Scientist: The target is a type II toxin-antitoxin system VapC family toxin.

Target sequence: MILIDSNIIIALFDSNDVHHKKAVSLLKAIGEQRVYTLSVNLLEIYSVIARRCRERKYDCRTALEQLRMLETNLNIIWVENQKTIHDEIVDKIIETKGKINYIDAIILKYCLDNNAVLKSFDKNLISEYETVRKN

Starting binder: NAKALAAVAMYSVLFANGQTDGVSLEDIESVLDNSDEDDEKIMERLESLEDEDDRLEFVIELIEKYR

Backbone model:
Amino acid sequence: MILIDSNIIIALFDSNDVHHKKAVSLLKAIGEQRVYTLSVNLLEIYSVIARRCRERKYDCRTALEQLRMLETNLNIIWVENQKTIHDEIVDKIIETKGKINYIDAIILKYCLDNNAVLKSFDKNLISEYETVRKN
Amino acid sequence: NAKALAAVAMYSVLFANGQTDGVSLEDIESVLDNSDEDDEKIMERLESLEDEDDRLEFVIELIEKYR
Repeated sequence: MILIDSNIIIALFDSNDVHHKKAVSLLKAIGEQRVYTLSVNLLEIYSVIARRCRERKYDCRTALEQLRMLETNLNIIWVENQKTIHDEIVDKIIETKGKINYIDAIILKYCLDNNAVLKSFDKNLISEYETVRKN
Repeated sequence: NAKALAAVAMYSVLFANGQTDGVSLEDIESVLDNSDEDDEKIMERLESLEDEDDRLEFVIELIEKYR
């Protein structure tokens, strides 16, 4: 199972993103394999794209509608146990001294519980993912 | 797939430049279907352009020609 972080999708959708070429290359390399993302990643994706529209003074309606269409090509895993895991997520944020945010901690836990391969441009998240997998 | 990735790559140029009015991902997939060029070749040409204005011109010209 390949799980992709929000920053891959954001970078793909915006040719001015510093990671745009890396996102295109990564998706080329994945090829026809199925990619997954979490429902909590959608929170960040839509918020960032909408914010970039606002900051650039573009109307976001058309872009967000097409982002919704792109979403239908993704395998979305809906996080339904957030209340149950909340304390564990907060403990992970504390343990990492805030280097891992709340959404990142959910991603990390999901990947470990399901043996998913995480793809992300966030160095702190990837470093923590590799550390916890060894243990 | 290769066509979907090429369509998003072209759309991302429109998004970055605020030129998304009246253009959908579906329109761009149709443009790619109507083009005689290989989707991978179109992506290679797009990626080779260093100037954002050149990338935008390339995308707009493809859309106008094959839409």

All structures and changes in binding here are computed, not measured.

Does p.Ser12Asp/p.Glu52Gln in the binder cost us any binding?

Colleague: Yes, the predicted loss is large, and the complex has no reliable structure. Binder Ser12 fits against target Phe13, Asp14 and Ser15, while binder Glu52 hydrogen-bonds to that serine. Aspartate may be repelled by target Asp14, though either substitution could be responsible.

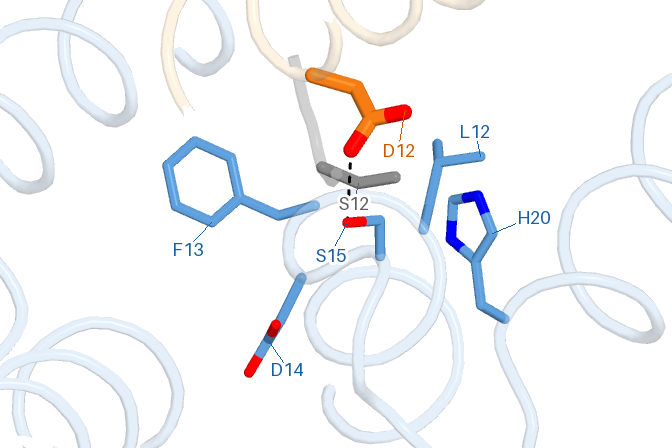
Binder p.Ser12Asp near target Phe13, Asp14 and Ser15, with the old side chain gray, the new orange and target residues blue. Only one of the repeated predictions is pictured each time, with dashes for its possible hydrogen bonds; the text follows the consensus of the predictions, so the two can differ.

Scientist: If we swap in p.Tyr11Ile/p.Glu47Ile, does the binder hold on differently?

Colleague: Yes, its predicted hold weakens. Ile11 keeps tyrosine's contacts with target Phe13 and Gln66, but Ile47 trades a salt bridge to target Lys28 for packing against Lys21 and Val24. Binder Leu25 also loses its backbone hydrogen bond to target Gln66. The new packing apparently fails to compensate.

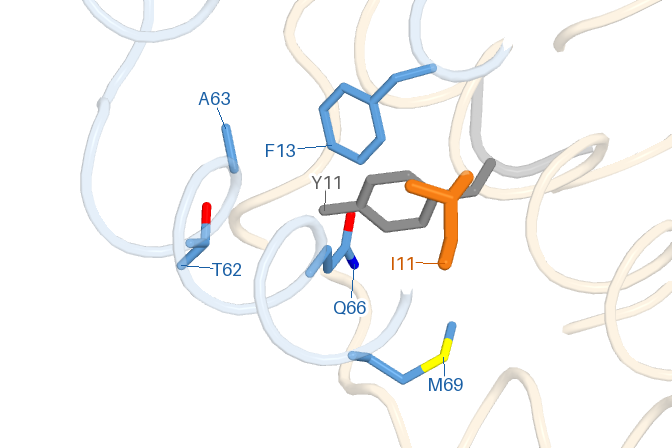
Binder p.Tyr11Ile near target Phe13 and Gln66.

Scientist: Predict the consequence of p.Leu5Trp/p.Val8His/p.Val23Thr for target engagement.

Colleague: Probably much weaker engagement. In the binder's first helix, Trp5 keeps leucine's contact with target Leu27 but loses Lys28. His8 leaves target Leu12 for Leu70 and a hydrogen bond to Asn73, and loop residue 23 loses a marginal contact. Bulkier rings may fit this hydrophobic patch poorly.

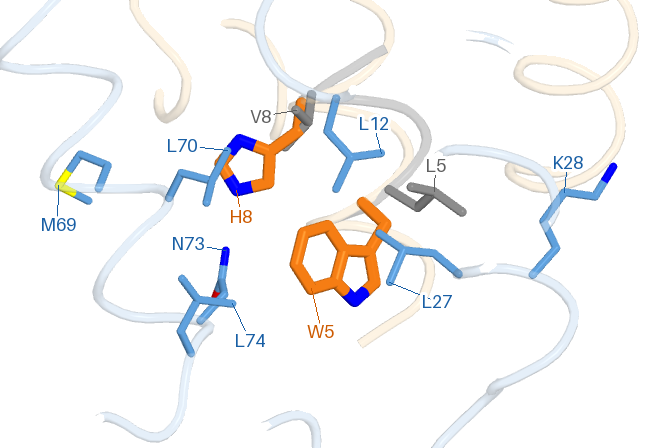
Binder p.Leu5Trp/p.Val8His near target Leu12, Leu27, Leu70 and Asn73.

Scientist: Is binding preserved, improved or reduced following p.Leu5His/p.Glu47Gln?

Colleague: Reduced, in the prediction. His5 still meets target Leu27, and neutral Gln47 rests against target Val24, but both give up target Lys28. Losing the packing and charge pairing at that lysine is a plausible cause.

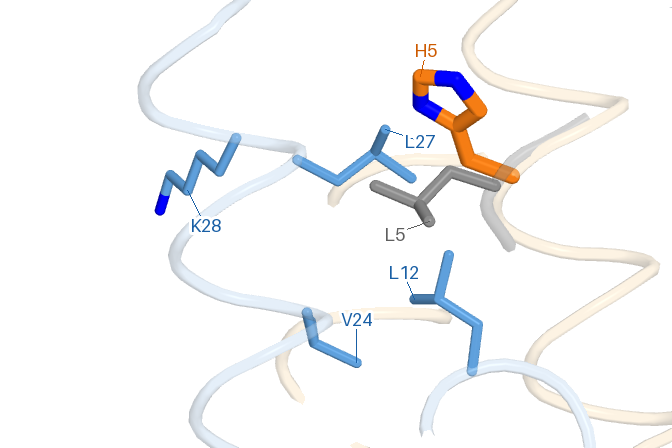
Binder p.Leu5His near target Leu27 and Lys28.

Scientist: Does p.Asn1Ser/p.Val8Ile/p.Asp21Glu cost us anything?

Colleague: Yes, predicted binding falls. Ile8 meets target Leu12 just as valine does, and binder residues 1 and 21 stay at the fringe. The contacts don't explain this result.

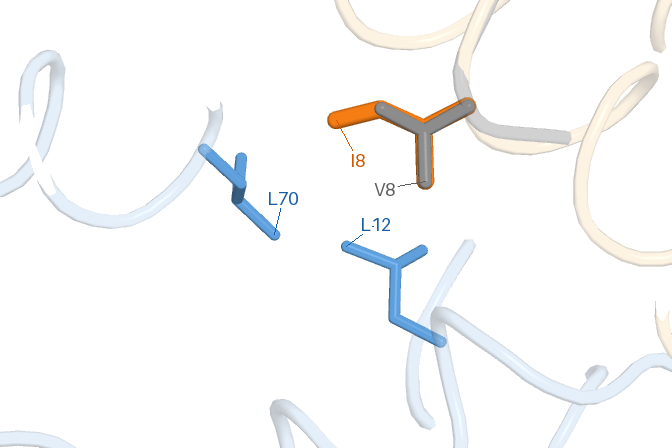
Binder p.Val8Ile near target Leu12 and Leu70.

Scientist: With p.Leu5Phe/p.Asp21Pro/p.Glu47Thr, does the hold change?

Colleague: Yes, it is predicted to loosen. Phe5 loses target Lys28 but spreads across Leu12, Leu27, Val35, Leu70 and Leu74. Thr47 exchanges the salt bridge for contacts with target Lys21 and Val24, and Pro21 has no lasting partner. Broader hydrophobic contact does not guarantee a better design.

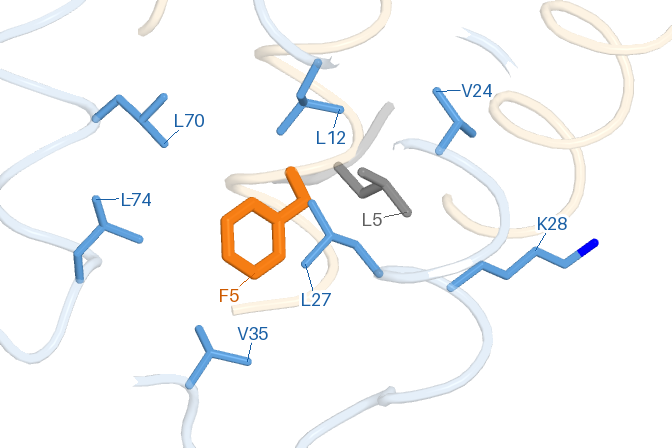
Binder p.Leu5Phe among target Leu12, Leu27, Val35, Leu70 and Leu74.

Scientist: What should p.Ser12Ala/p.Asp21Glu/p.Leu25Ile do to engagement?

Colleague: Probably strengthen it, and this design becomes the template. Ala12 retains serine's packing and hydrogen bonds to target Ser15, so the hydroxyl seems dispensable, and alanine generally favors a helix. Ile25 keeps the bond to target Gln66, Glu21 stays peripheral, and binder Glu47 gains a backbone hydrogen bond with target Lys21. No single substitution can be credited.

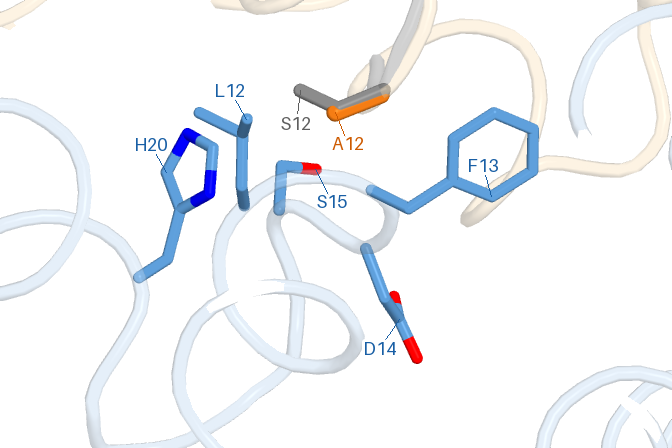
Binder p.Ser12Ala near target Phe13, Asp14 and Ser15.

Scientist: On that template, is binding preserved, improved or reduced by p.Phe15Ile/p.Thr20Leu?

Colleague: Sharply reduced in the prediction, with no dependable placement of the binder. Its Phe15 normally nestles among target Phe13, Asp14, Ile49, Cys53 and Ala63, and its Thr20 hydrogen-bonds to target Thr62. Isoleucine probably cannot fill the ring's space, and leucine has no hydroxyl to offer.

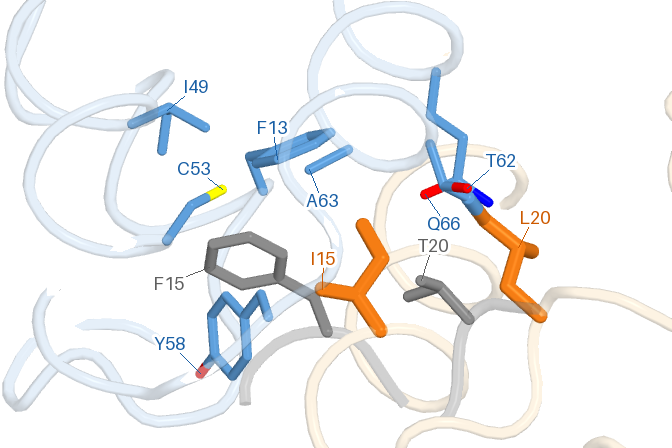
Binder p.Phe15Ile/p.Thr20Leu near target Phe13, Ile49, Cys53 and Thr62.

Scientist: Is there a cost to p.Leu5Ser/p.Val13Thr/p.Asn17Tyr?

Colleague: Yes, a heavy predicted one, and the binder's position becomes uncertain. In the template, Leu5 covers target Leu27 and Lys28, Val13 meets target Ser15, and Asn17 grazes target Tyr58. Polar replacements at 5 and 13 may strip useful packing, though the added tyrosine could also matter.

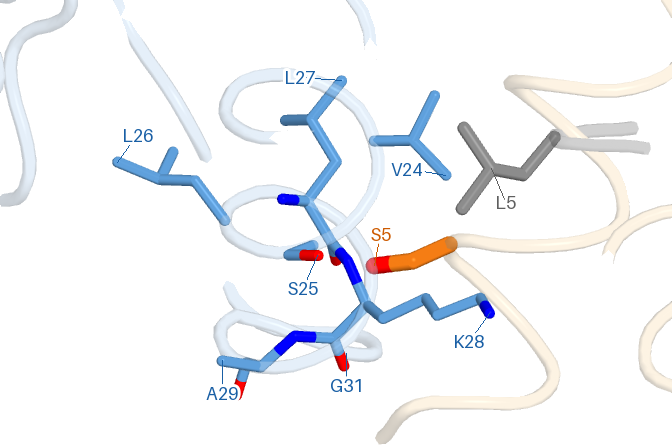
Binder p.Leu5Ser, laid onto the earlier design's pose, near target Leu27 and Lys28.

Scientist: If we swap in p.Tyr11Phe/p.Glu21Leu/p.Leu49Phe, does it hold differently?

Colleague: Yes, far less well, as modelled. Phe11 keeps tyrosine's partners and adds target Ala63, Leu21 reaches target Asp59, and Phe49 makes no stable contact. Meanwhile, binder Thr20 loses its bond to target Thr62, and binder Glu47 and Glu50 lose their hydrogen bond and salt bridge to target Lys21. Those polar losses may outweigh the extra packing.

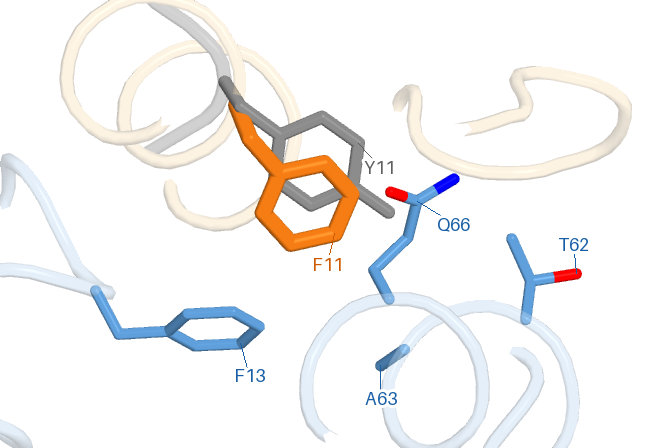
Binder p.Tyr11Phe near target Phe13, Ala63 and Gln66.

Scientist: Predict the consequence of p.Glu50Asp/p.Glu52Leu.

Colleague: Probably little change in engagement, so the template stays. The shorter Asp50 still pairs with target Lys21. Leu52 replaces a hydrogen bond to target Ser15 with packing against Ser15 and Asn16. Binder Arg55 gains a bond to that serine while Ala12 loses one, so the changes may balance.

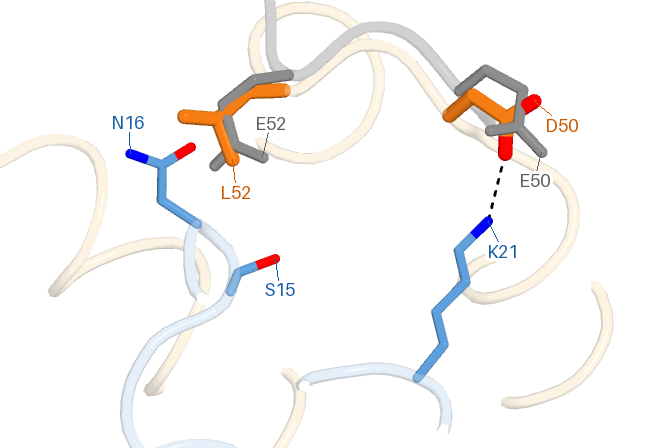
Binder p.Glu50Asp/p.Glu52Leu near target Ser15, Asn16 and Lys21.

Scientist: Is binding preserved, improved or reduced following p.Ser24Thr/p.Arg55Gln?

Colleague: Preserved, by prediction, and the template is unchanged. Thr24 makes fuller contact with target Gln66, and Gln55 removes a positive charge near target Lys21. However, binder Glu47 and Glu50 lose their bonds to that lysine, perhaps cancelling any benefit. Binder Glu52 switches from target Ser15 to Asn16.

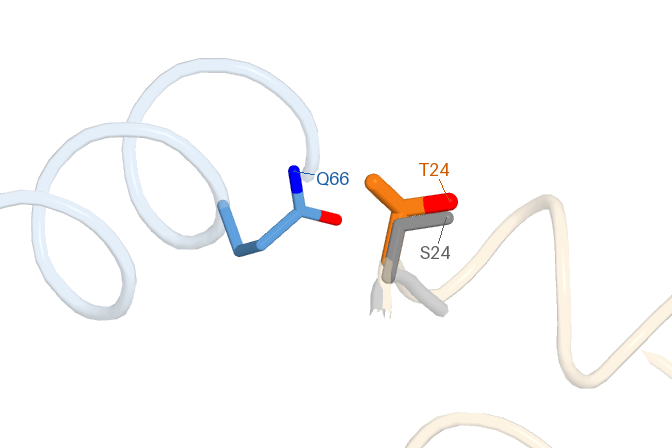
Binder p.Ser24Thr near target Gln66.

Scientist: Does p.Gly18Tyr/p.Leu49Ile cost us binding?

Colleague: Yes, a great deal is predicted to go, and no trustworthy complex emerges. Both are binder loop positions, with Gly18 skimming target Tyr58 and Leu49 skimming target Lys21. Such light contacts explain little, but glycine may permit a turn that tyrosine cannot.

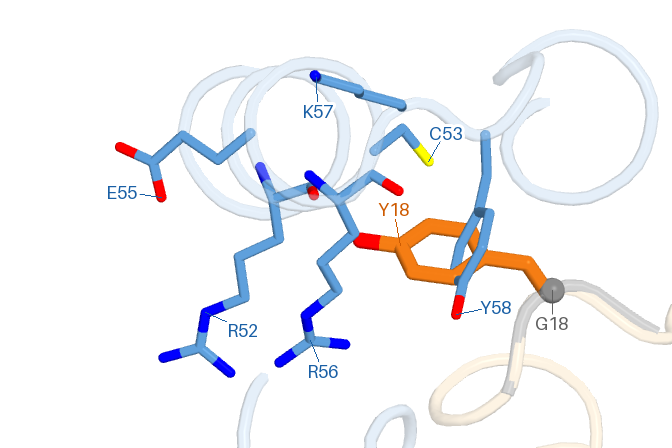
Binder p.Gly18Tyr, laid onto the earlier design's pose, near target Arg56 and Tyr58.

Scientist: Does the p.Leu5Ala/p.Ala9Leu variant hold the target any differently?

Colleague: Yes, its computed hold is much weaker. Ala5 hardly reaches target Leu27 and misses Lys28. Leu9 makes firmer contact with target Val24, but the bonds from binder Glu47 and Glu50 to target Lys21 disappear. Bulk one turn along the helix does not appear to replace Leu5.

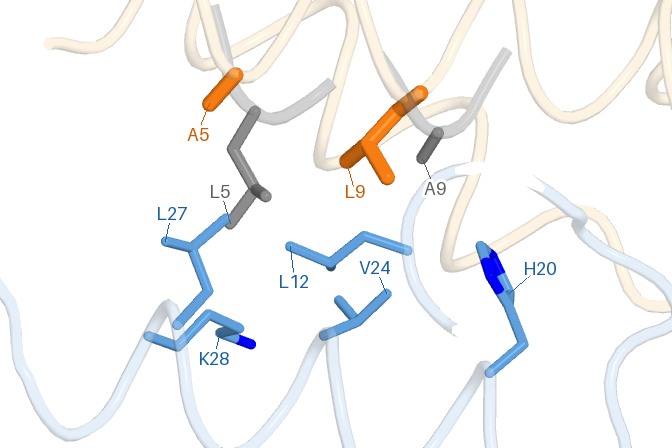
Binder p.Leu5Ala/p.Ala9Leu near target Val24, Leu27 and Lys28.

Scientist: What do you expect from p.Leu5Gln/p.Ala12Gly/p.Asn17Trp?

Colleague: Probably far weaker engagement, with no settled binding arrangement. Glutamine brings a polar group toward target Leu27, glycine removes the methyl beside target Phe13 and may loosen the helix, and tryptophan adds bulk near target Tyr58. Any of these could contribute.

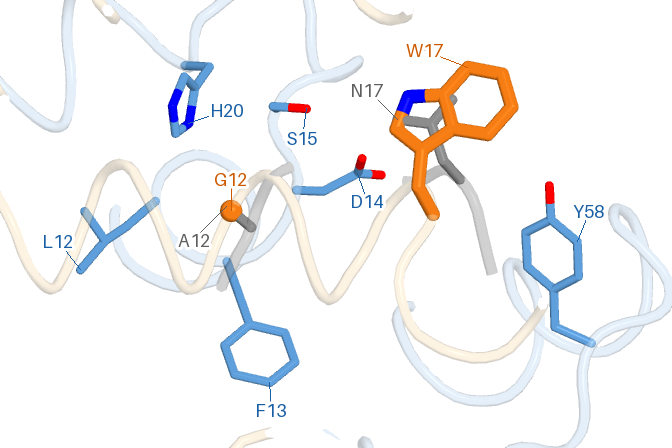
Binder p.Ala12Gly/p.Asn17Trp, laid onto the earlier design's pose, near target Phe13, Ser15 and Tyr58.

Scientist: Is binding preserved, improved or reduced with p.Asn1Ser/p.Thr20Ser?

Colleague: Reduced, according to the prediction. Ser1 loses a faint contact with target Glu32. Ser20 keeps a hydroxyl but not the hydrogen bond to target Thr62, so threonine's methyl may help orient it. Binder Ala16 and Gly18 gain backbone bonds to target Tyr58, while the bonds to target Lys21 vanish.

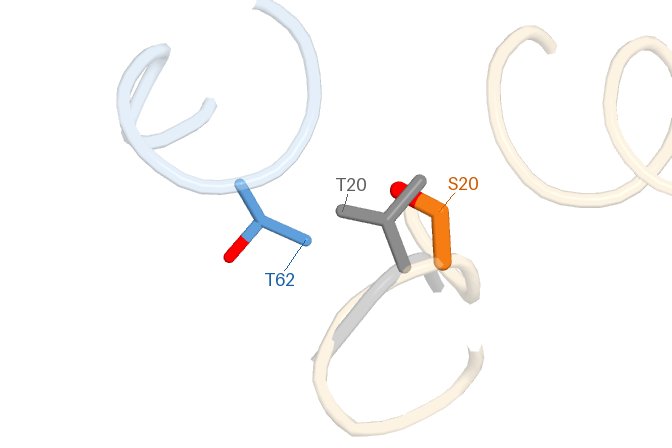
Binder p.Thr20Ser near target Thr62.

Scientist: Does p.Met43Leu/p.Glu47Met cost us anything?

Colleague: No, it gains predicted binding and becomes the template. Leu43 settles against target Val24, which methionine only brushes. Met47 lies against target Lys21 and Val24 and keeps the backbone hydrogen bond. It gives up the salt bridge to target Lys28, but binder Glu44 takes that over. This handover may be why losing Glu47 is tolerated here, unlike in earlier trials.

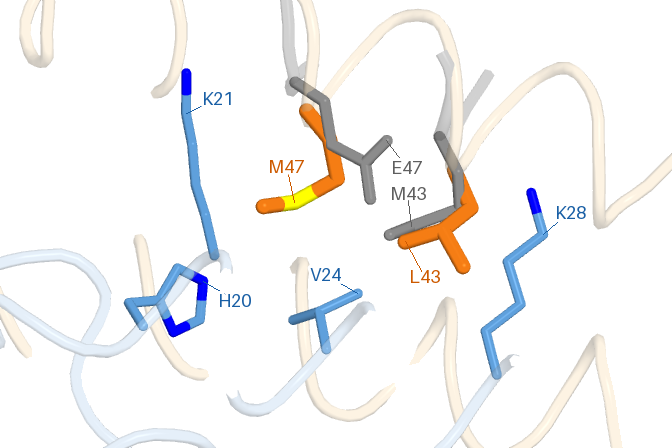
Binder p.Met43Leu/p.Glu47Met near target Lys21, Val24 and Lys28.

Scientist: If we swap in p.Gly18Met/p.Leu49Gln, does the hold change?

Colleague: Yes, the predicted hold drops steeply, leaving no credible bound structure. The original residues again only graze target Tyr58 and Lys21, so loop shape or folding may be involved. Gly18 never changes without Leu49, so their effects cannot be separated.

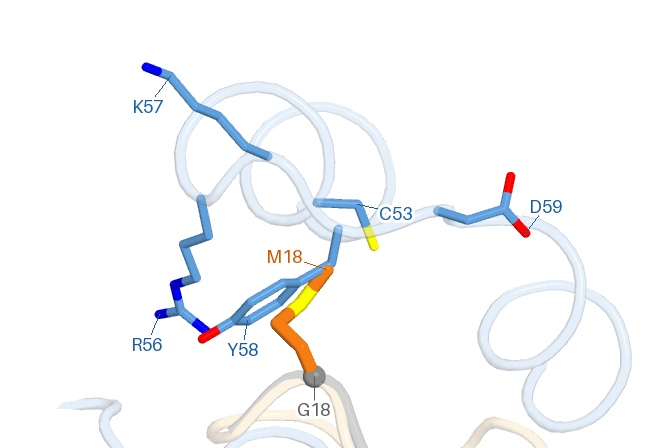
Binder p.Gly18Met, laid onto the earlier design's pose, near target Arg56 and Tyr58.

Scientist: Which design comes out best overall?

Colleague: The template carrying p.Ser12Ala/p.Asp21Glu/p.Leu25Ile/p.Met43Leu/p.Glu47Met. It is predicted to bind better than the start, with a confidently modelled interface.

Final binder: NAKALAAVAMYAVLFANGQTEGVSIEDIESVLDNSDEDDEKILERLMSLEDEDDRLEFVIELIEKYR

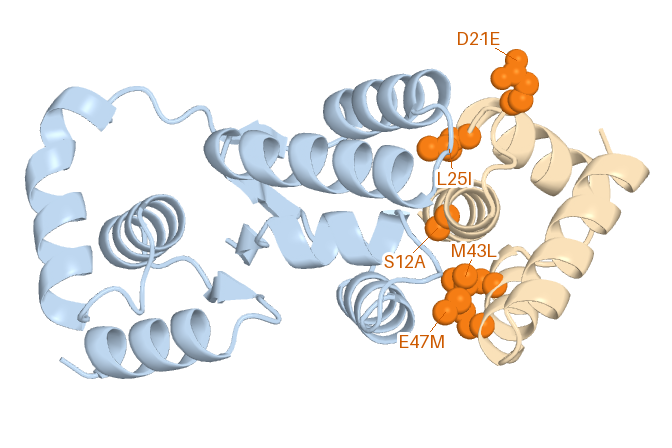
The final complex, with the target pale blue, the binder pale orange and side chains that differ from the start as orange spheres.

Scientist: What does this target want from a binder?

Colleague: The predictions favor a closely fitted first helix. It has Leu5 against target Leu27 and Lys28, Val8 against Leu12, Tyr11 against Phe13 and Gln66, a small Ala12 beside Ser15, and aromatic Phe15 among Phe13, Ile49 and Cys53. Beyond it, they favor Thr20 hydrogen-bonding to target Thr62 and the backbone of Ile25 bonding to target Gln66.

They also favor hydrophobic side chains at binder 43 and 47 over target Val24, flanked by acids at 44 and 50 that pair with target Lys28 and Lys21. Binder positions 24, 52 and 55 look more tolerant.

The trials combine substitutions, so individual blame is uncertain. Still, the predictions argue against replacing binder Leu5, Phe15 or Thr20, putting aspartate or glycine at 12, disturbing Gly18 or Leu49, adding large rings at 17, and leaving target Lys28 without an acidic partner.